# Designing a minibinder for a bacterial acyltransferase

The target is an acyltransferase, possibly just one domain of it, from the Bacteroidota/Chlorobiota group.

Target sequence: MGDNTTVGYHTYLFASDSITIGANCLIAPFVYLVDSDHSIARDELINRQPNQTSPIVIGNDVWIGTGAKILKGVTIGDGAVVAAGALVKDDVAPYTIVGGIPAKKISERT

The site spans the strands and loops from target Met1 to Ala23. A 63-residue minibinder meets it mainly with its first strand, the following loop and a helix.

Starting design: MRGYIRFASNDKEYDVTGTVNDDGTITVVIEDEDGSEERVYPAADDPAEEYHHVLTQQIYERQ

Backbone model:
């Protein structure tokens, strides 16, 4: 288990473009990584607008807590920690701990 | 529909590419340092749903 990433049960990677996960990550159960969403321009029905995609990149030595959601275009830096239940819509800097809905910086690993 | 997952497991790096074919079947190509493997999955009633399921399963099979 030294340099391997592990992914908990009932976690899904919804890759409509690309999802990259580095080494030695711990991804808890019930995590969703979703690299797409719908366009929402007001002059057209949502279900008639195309999906928009943007890659998700998870670095090395990342811990993603149970129930977290990682949205399109997010990069999670090496050594970052995502608290349980967090909704991550913006990049997470390396060795940073984030949490909440939407996720915000809580602290840093030292 | 076409997507890509890269992940590390068992001291290897895996590249998984999935494609929903015109006939509704799903092609998955799995590559690592030792070579490449292609699998074709039967057409499903909801190809997009099956596609995401099949791609995620590649991770579970390799941990």
């Amino acid at each position: 288990m030294g340099d391997n990433t592990t992914v908990g049960y009932h976690t899904y990677l919804f890759a409509s473009d690309s999802i990259t996960i580095g080494a030695n990550c711990l991804i808890a159960p019930f995590v969703y990584l979703v690299d797409s969403d719908h366009s929402i321009a007001r002059d057209e029905l949502i279900n008639r607008q195309p999906n928009q995609t943007s890659p998700i990149v998870i670095g090395n030595d990342v811990w993603i807590g149970t129930g977290a959601k990682i949205l399109k275009g997010v990069t999670i830096g090496d050594g970052a920690v995502v608290a349980a239940g967090a909704l991550v819509k913006d990049d997470v800097a390396p060795y940073t701990i984030v949490g909440g809905i939407p996720a915000k910086k809580i602290s840093e690993r030292t | 529909m076409r997507g890509y997952i890269r992940f590390a497991s068992n001291d290897k790096e895996y590249d998984v590419t999935g494609t929903v074919n015109d006939d509704g079947t799903i092609t998955v190509v799995i590559e690592d340092e030792d070579g490449s493997e292609e699998r074709v999955y039967p057409a499903a009633d909801d190809p997009a749903e099956e596609y995401h399921h099949v791609l995620t399963q590649q991770i579970y099979e390799r941990q």

All structures and binding effects here are computed estimates that await experimental testing. Each mutant alters the binder and is compared with the working design, the best so far, which stays unchanged unless a mutant is carried forward.

## Arg6Lys

Problem: Strand residue Arg6 forms backbone hydrogen bonds with target Ile19 and Ile21 and rests against Thr20. Can lysine substitute?

Solution: Little change in binding is expected. Lysine keeps these contacts, and its similar length and charge probably make it an equivalent.

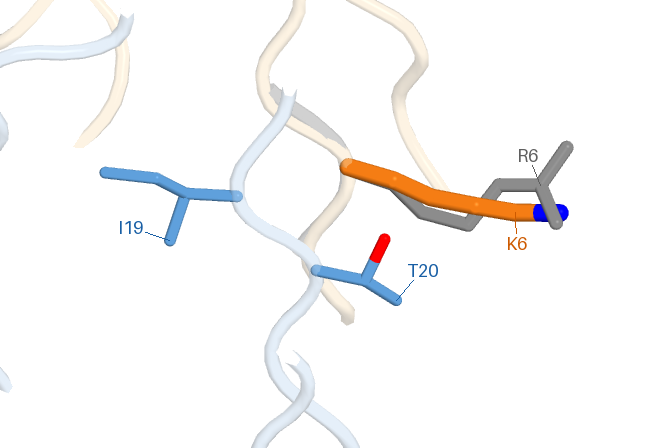
Arg6Lys beside target Ile19 and Thr20, with the old side chain gray, the new one orange and target residues blue. The close-ups each come from a single predicted structure, whose polar contacts are dashed; the text follows the consensus of the predictions, so the two can differ.

## Asp11His/Tyr60Gln

Problem: Loop residue Asp11 sits near target Asp3 and hydrogen-bonds to Asn4. Helix residue Tyr60 lies against target Val7 and Tyr9 and bonds to the Gly8 and Thr11 backbone. What does replacing both do?

Solution: The pair is expected to hurt, and no reliable placement emerges. Losing the aromatic ring may outweigh any relief of charge repulsion.

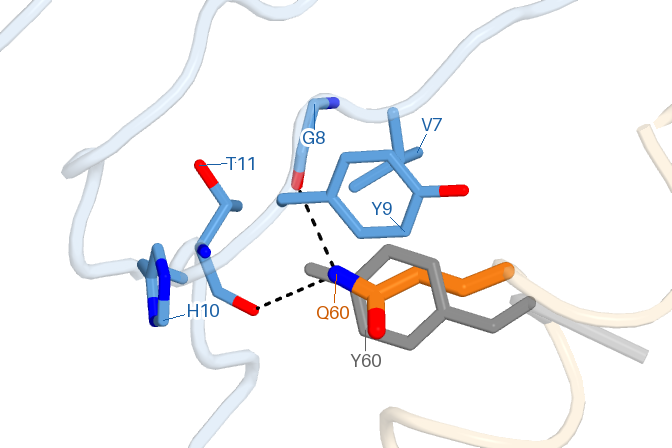
Tyr60Gln with target Val7 through Thr11.

## His52Ile/Tyr60Arg

Problem: In the helix, His52 leans on target Phe14, while Tyr60 covers Val7 and Tyr9. How do isoleucine and arginine fare?

Solution: By the model, this mutant is less likely to bind, and its position is uncertain. Both mutations remove rings from hydrophobic contacts, so either could be responsible.

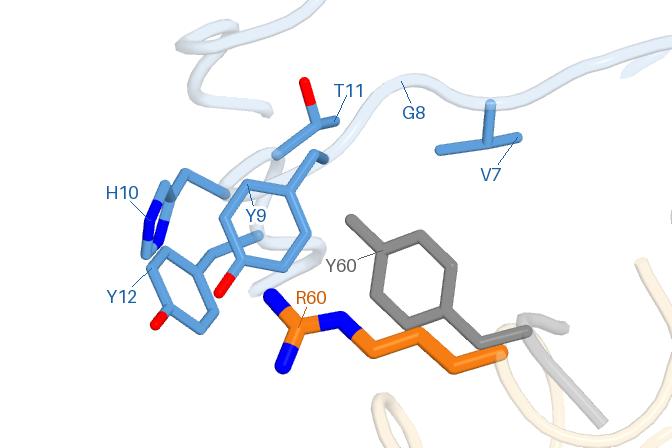
Tyr60Arg with target Val7 through Tyr12.

## Arg6Glu

Problem: Arg6 pairs with the target strand beside Thr20. What happens when its charge is reversed?

Solution: Reversal is expected to hurt greatly, leaving no dependable model of the complex. Since lysine is tolerated, charge probably matters, perhaps because the site carries the acidic Asp3 and Asp17.

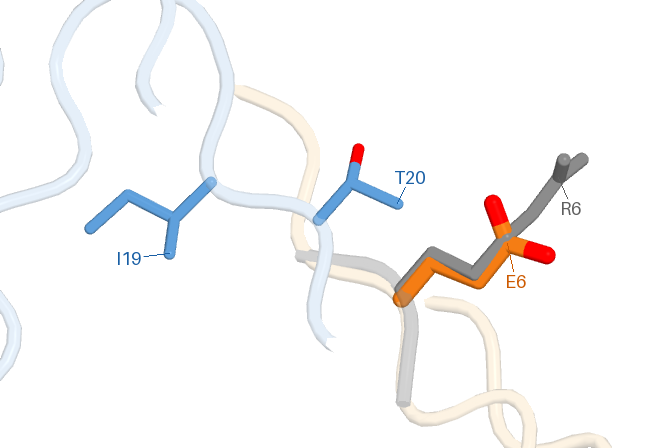
Arg6Glu beside target Ile19 and Thr20.

## Asn10Pro/Thr56Phe

Problem: The backbone of loop residue Asn10 bonds to target Asn4. Helix residue Thr56 touches target Tyr12 and bonds to the Leu13 backbone. What do proline and phenylalanine bring?

Solution: The model makes binding less likely and finds no convincing arrangement. Proline may constrain the loop, while phenylalanine is bulky and lacks threonine's hydroxyl.

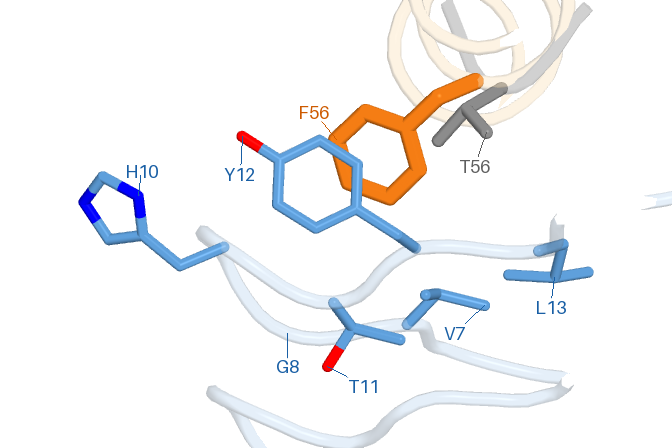
Thr56Phe near target Thr11, Tyr12 and Leu13.

## Arg2Leu/Gln63Asn

Problem: Strand residue Arg2 grazes target Ser16 and Asp17. Terminal Gln63 touches target Val7 and bonds to its backbone. How do shorter side chains fare?

Solution: They are expected to hurt badly, and the binder's placement becomes unreliable. Asparagine may fall short of Val7, or the lost charge near Asp17 may matter.

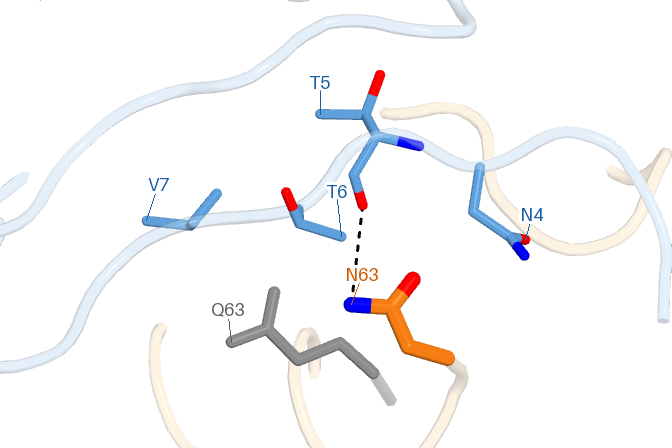
Gln63Asn with target Asn4 through Val7.

## Arg2Trp/Arg6Tyr

Problem: Arg2 lies near target Asp17, and Arg6 against Thr20. What if both become aromatic?

Solution: This mutant is far less likely to bind, by the model, with no trustworthy pose. Added bulk or the loss of two positive charges could explain it.

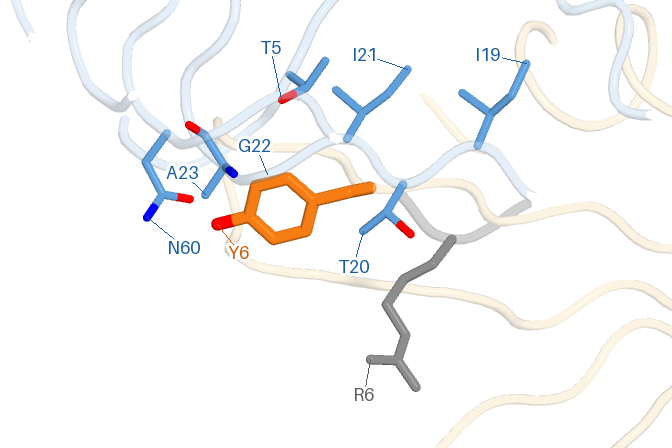
Arg6Tyr near target Thr5 and Ile19 through Ala23.

## Thr56Leu/Ile59Phe

Problem: Thr56 bonds to the target Leu13 backbone, and its helix neighbor Ile59 nestles against target Val7 and Leu13. What do larger hydrophobic residues do here?

Solution: Together they are expected to hurt severely, and no clear binding mode results. They may crowd the helix away from the target, and leucine has no side-chain hydrogen bond to offer.

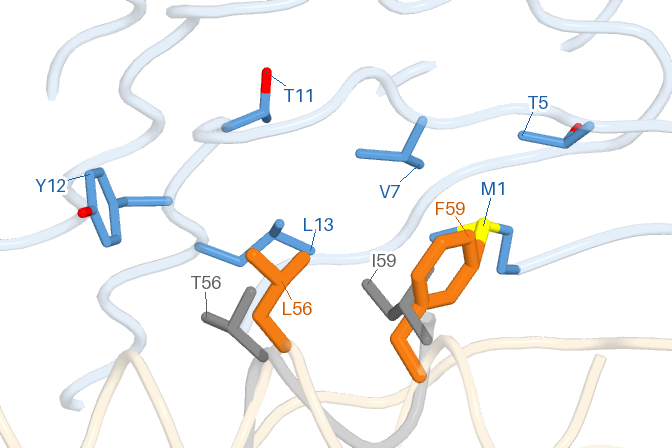
Thr56Leu/Ile59Phe near target Val7, Tyr12 and Leu13.

## Tyr4His/Asp11Ser

Problem: Strand residue Tyr4 makes backbone bonds with target Asp17 and Ile19 and touches Ser18. Asp11 bonds to target Asn4, near Asp3. How do histidine and serine compare?

Solution: The pair is expected to help and becomes the working design. His4 keeps the backbone bonds but loses the Ser18 packing, while Ser11 only brushes target Gly2 through Asn4. Relief of repulsion from Asp3 is plausible, although neither mutation is tested alone.

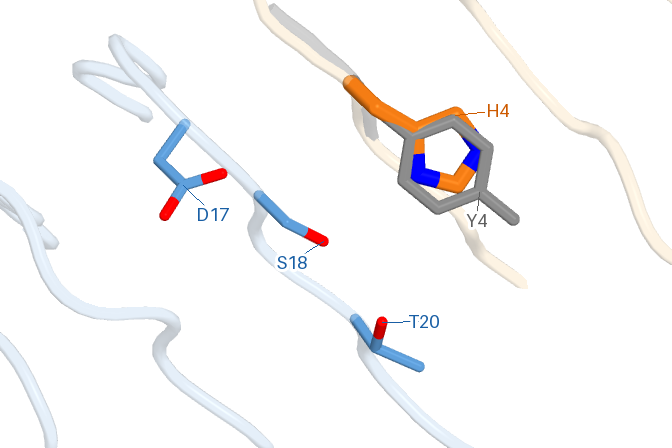
Tyr4His with target Asp17, Ser18 and Thr20.

## Phe7Ile/Ala8Pro

Problem: On the strand, Phe7 skims target Ile21, while Ala8 shares a backbone bond with target Thr5 and touches Ala23. What do isoleucine and proline do?

Solution: By the model, binding becomes much less likely, and the pose is unresolved. Phe7 might support the binder's own fold, but the contacts cannot assign the cause.

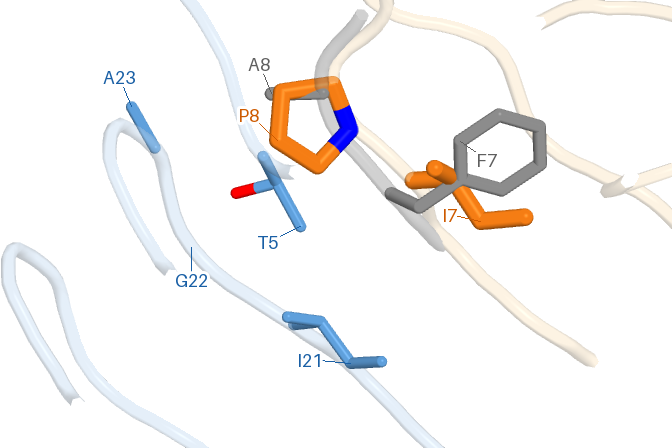
Phe7Ile/Ala8Pro with target Thr5 and Ile21 through Ala23.

## Ala8Pro/Ala48Glu

Problem: Ala8 contacts target Thr5 and Ala23, whereas helix residue Ala48 has no consistent target partner. How does proline fare alongside glutamate?

Solution: This combination is expected to hurt greatly and gives no credible placement. Added negative charge may be unfavorable, though the two effects are inseparable here.

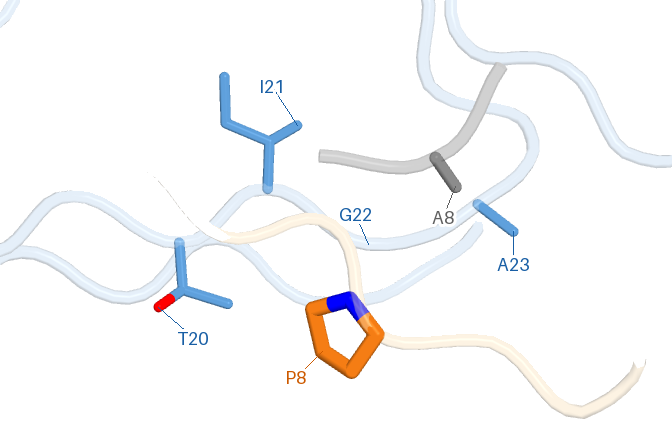
Ala8Pro with target Thr20 through Ala23.

## Arg2Lys

Problem: Arg2 makes only glancing contact with target Ser16 and Asp17. Can lysine stand in?

Solution: The swap is expected to hurt. Lysine keeps the same light contact, and binder His4 even gains a bond to target Ser18, so the contacts leave this result unexplained.

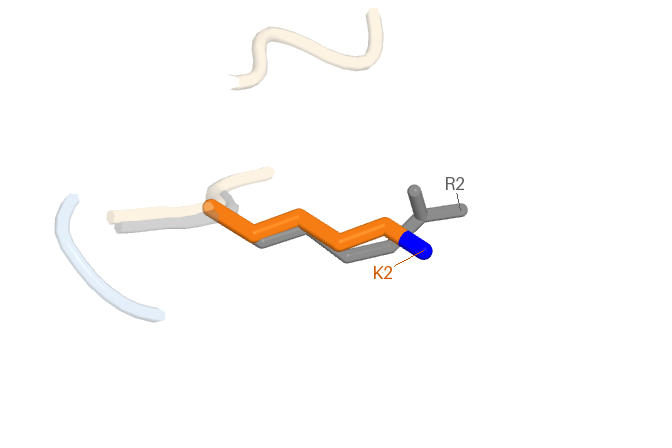
Arg2Lys, with no target residue close enough to draw.

## Ser9Val/Tyr51Met

Problem: Strand residue Ser9 brushes target Asp3 through Thr5, and helix residue Tyr51 bonds to the target Ala15 backbone. What do two nonpolar replacements do?

Solution: This mutant is more likely to bind, by the model, and is carried forward. Both new residues touch the target only lightly. However, binder His4 now packs and bonds with target Ser18, and His52 replaces Ile5 against target Ala15. The benefit may come from this resettling, or from valine's preference for strands.

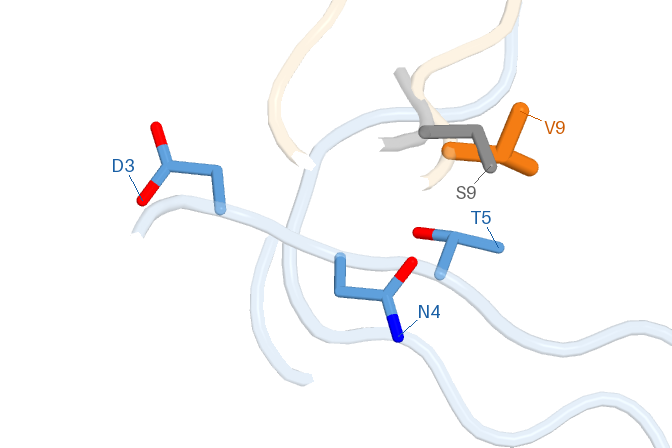
Ser9Val with target Asp3, Asn4 and Thr5.

## Asn10Gly

Problem: Asn10 bonds to target Asn4 through its backbone. What if its side chain goes?

Solution: Predicted binding stays about the same. Gly10 merely grazes Asn4, and binder Ser11 loses a backbone bond with target Asp3, suggesting that these loop bonds contribute little.

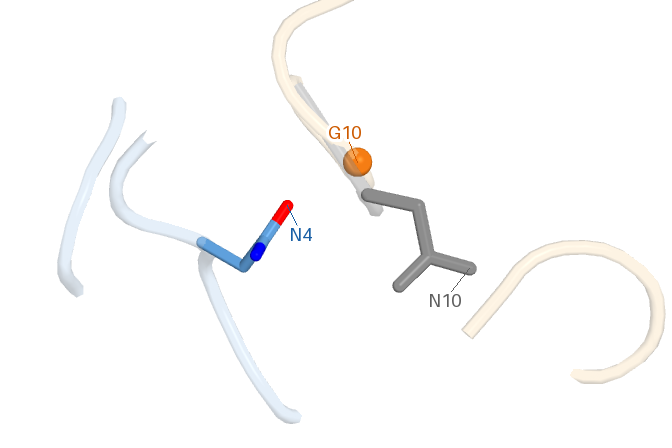
Asn10Gly beside target Asn4.

## Leu55Tyr

Problem: Helix residue Leu55 just reaches target Ala15. What does tyrosine do here?

Solution: It is expected to hurt sharply, with no reliable complex predicted. The large ring may not fit between helix and target, or may disturb the binder's own packing.

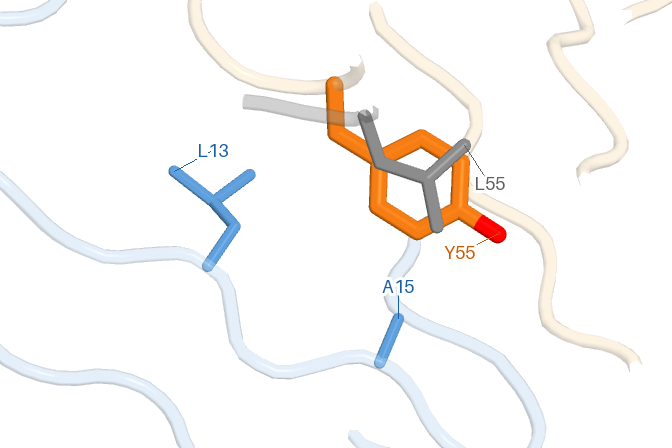
Leu55Tyr with target Leu13 and Ala15.

## Met1Arg/Ser11Gly

Problem: Terminal Met1 skims target Ser16, and Ser11 now bonds to the backbone of target Gly2 and Asp3. How do arginine and glycine compare?

Solution: The mutant is about as likely to bind, by the model. Arg1 finds no steady partner, and Gly11 keeps the Asp3 bond but loses Gly2. Neither original side chain seems essential.

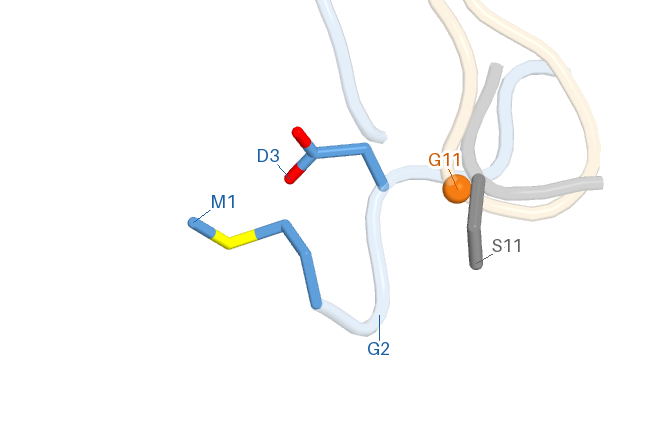
Ser11Gly with target Met1, Gly2 and Asp3.

## Arg6Tyr/Ile59Met

Problem: Arg6 rests on target Thr20, and Ile59 on target Val7 and Leu13. What follows from tyrosine and methionine?

Solution: Binding is less likely in the model, although both positions keep their contacts and binder Val9 gains packing with target Thr5. Lost positive charge would fit the other position 6 results, but methionine's flexibility could also contribute.

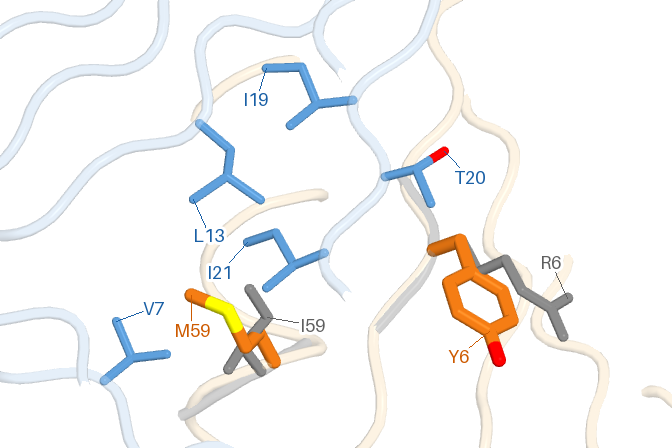
Arg6Tyr/Ile59Met with target Val7, Leu13 and Ile19 through Ile21.

## Ala8Pro

Problem: Ala8 now holds just its backbone bond with target Thr5. What does proline do alone?

Solution: It is expected to help and joins the working design. The bond survives, presumably through proline's carbonyl, and the ring settles against target Thr5, Gly22 and Ala23, probably filling spare room. The earlier proline mutants may have suffered from their partner mutations, although they also lacked Ser9Val/Tyr51Met.

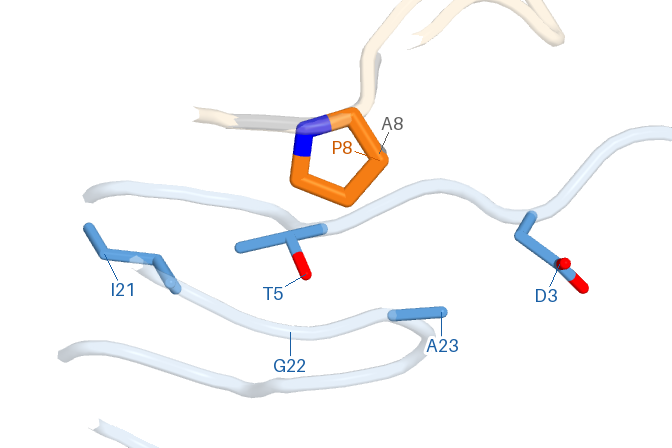
Ala8Pro with target Asp3, Thr5 and Ile21 through Ala23.

## Leu55Met/Tyr60Leu

Problem: Leu55 grazes target Ala15. Tyr60 covers target Val7 through Tyr9 and bonds to the Gly8 and Thr11 backbone. How do methionine and leucine fare?

Solution: The pair is expected to hurt substantially. Met55 still grazes Ala15, but Leu60 retains only the Val7 contact, and binder His4, Pro8 and Ile59 also lose contacts. Losing tyrosine's ring and hydroxyl is the likelier cause, though it is not isolated.

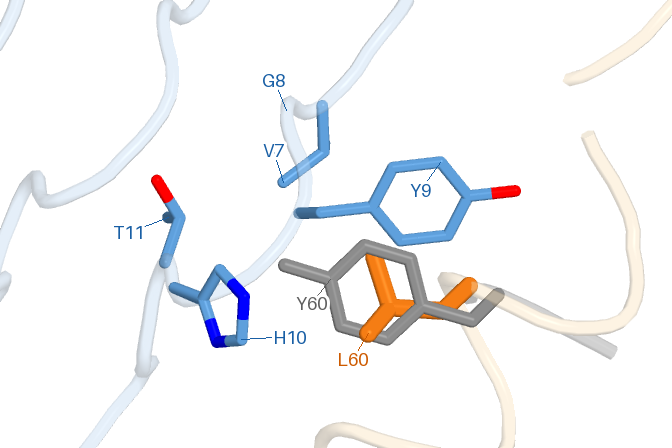
Tyr60Leu with target Val7 through Thr11.

## The final design

The best design carries Tyr4His/Ala8Pro/Ser9Val/Asp11Ser/Tyr51Met. It is far more likely to bind than the start, by the model, and its interface is predicted with confidence.

Final sequence: MRGHIRFPVNSKEYDVTGTVNDDGTITVVIEDEDGSEERVYPAADDPAEEMHHVLTQQIYERQ

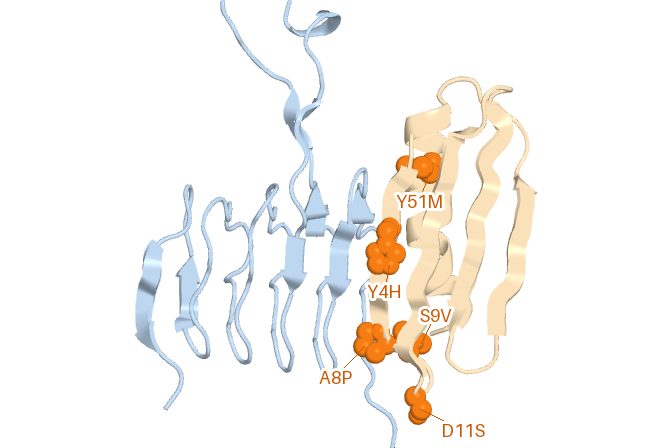
The final complex, with the target pale blue, the binder pale orange and side chains differing from the start as orange spheres.

## What this target wants

The predictions favor a binder strand that pairs through positions 4 and 6 with target Asp17, Ile19 and Ile21. His4 adds a bond to target Ser18, and Ile5 covers target Leu13. Position 6 suits arginine or lysine, position 2 arginine, and position 8 proline in the final setting. Small, neutral residues suit position 11 near target Asp3.

Along the helix, the models favor His52 against target Phe14 and Ala15, a small hydrogen-bonding Thr56 at Leu13, and aliphatic Ile59 against Val7 and Leu13. Tyr60 supplies both packing and hydrogen bonds to the target loop, and Gln63 reaches the Val7 backbone. This evidence comes largely from paired mutations.

The predictions argue most directly against glutamate at binder position 6 and tyrosine at 55, and more tentatively against enlarging positions 56 and 59 or replacing Tyr60.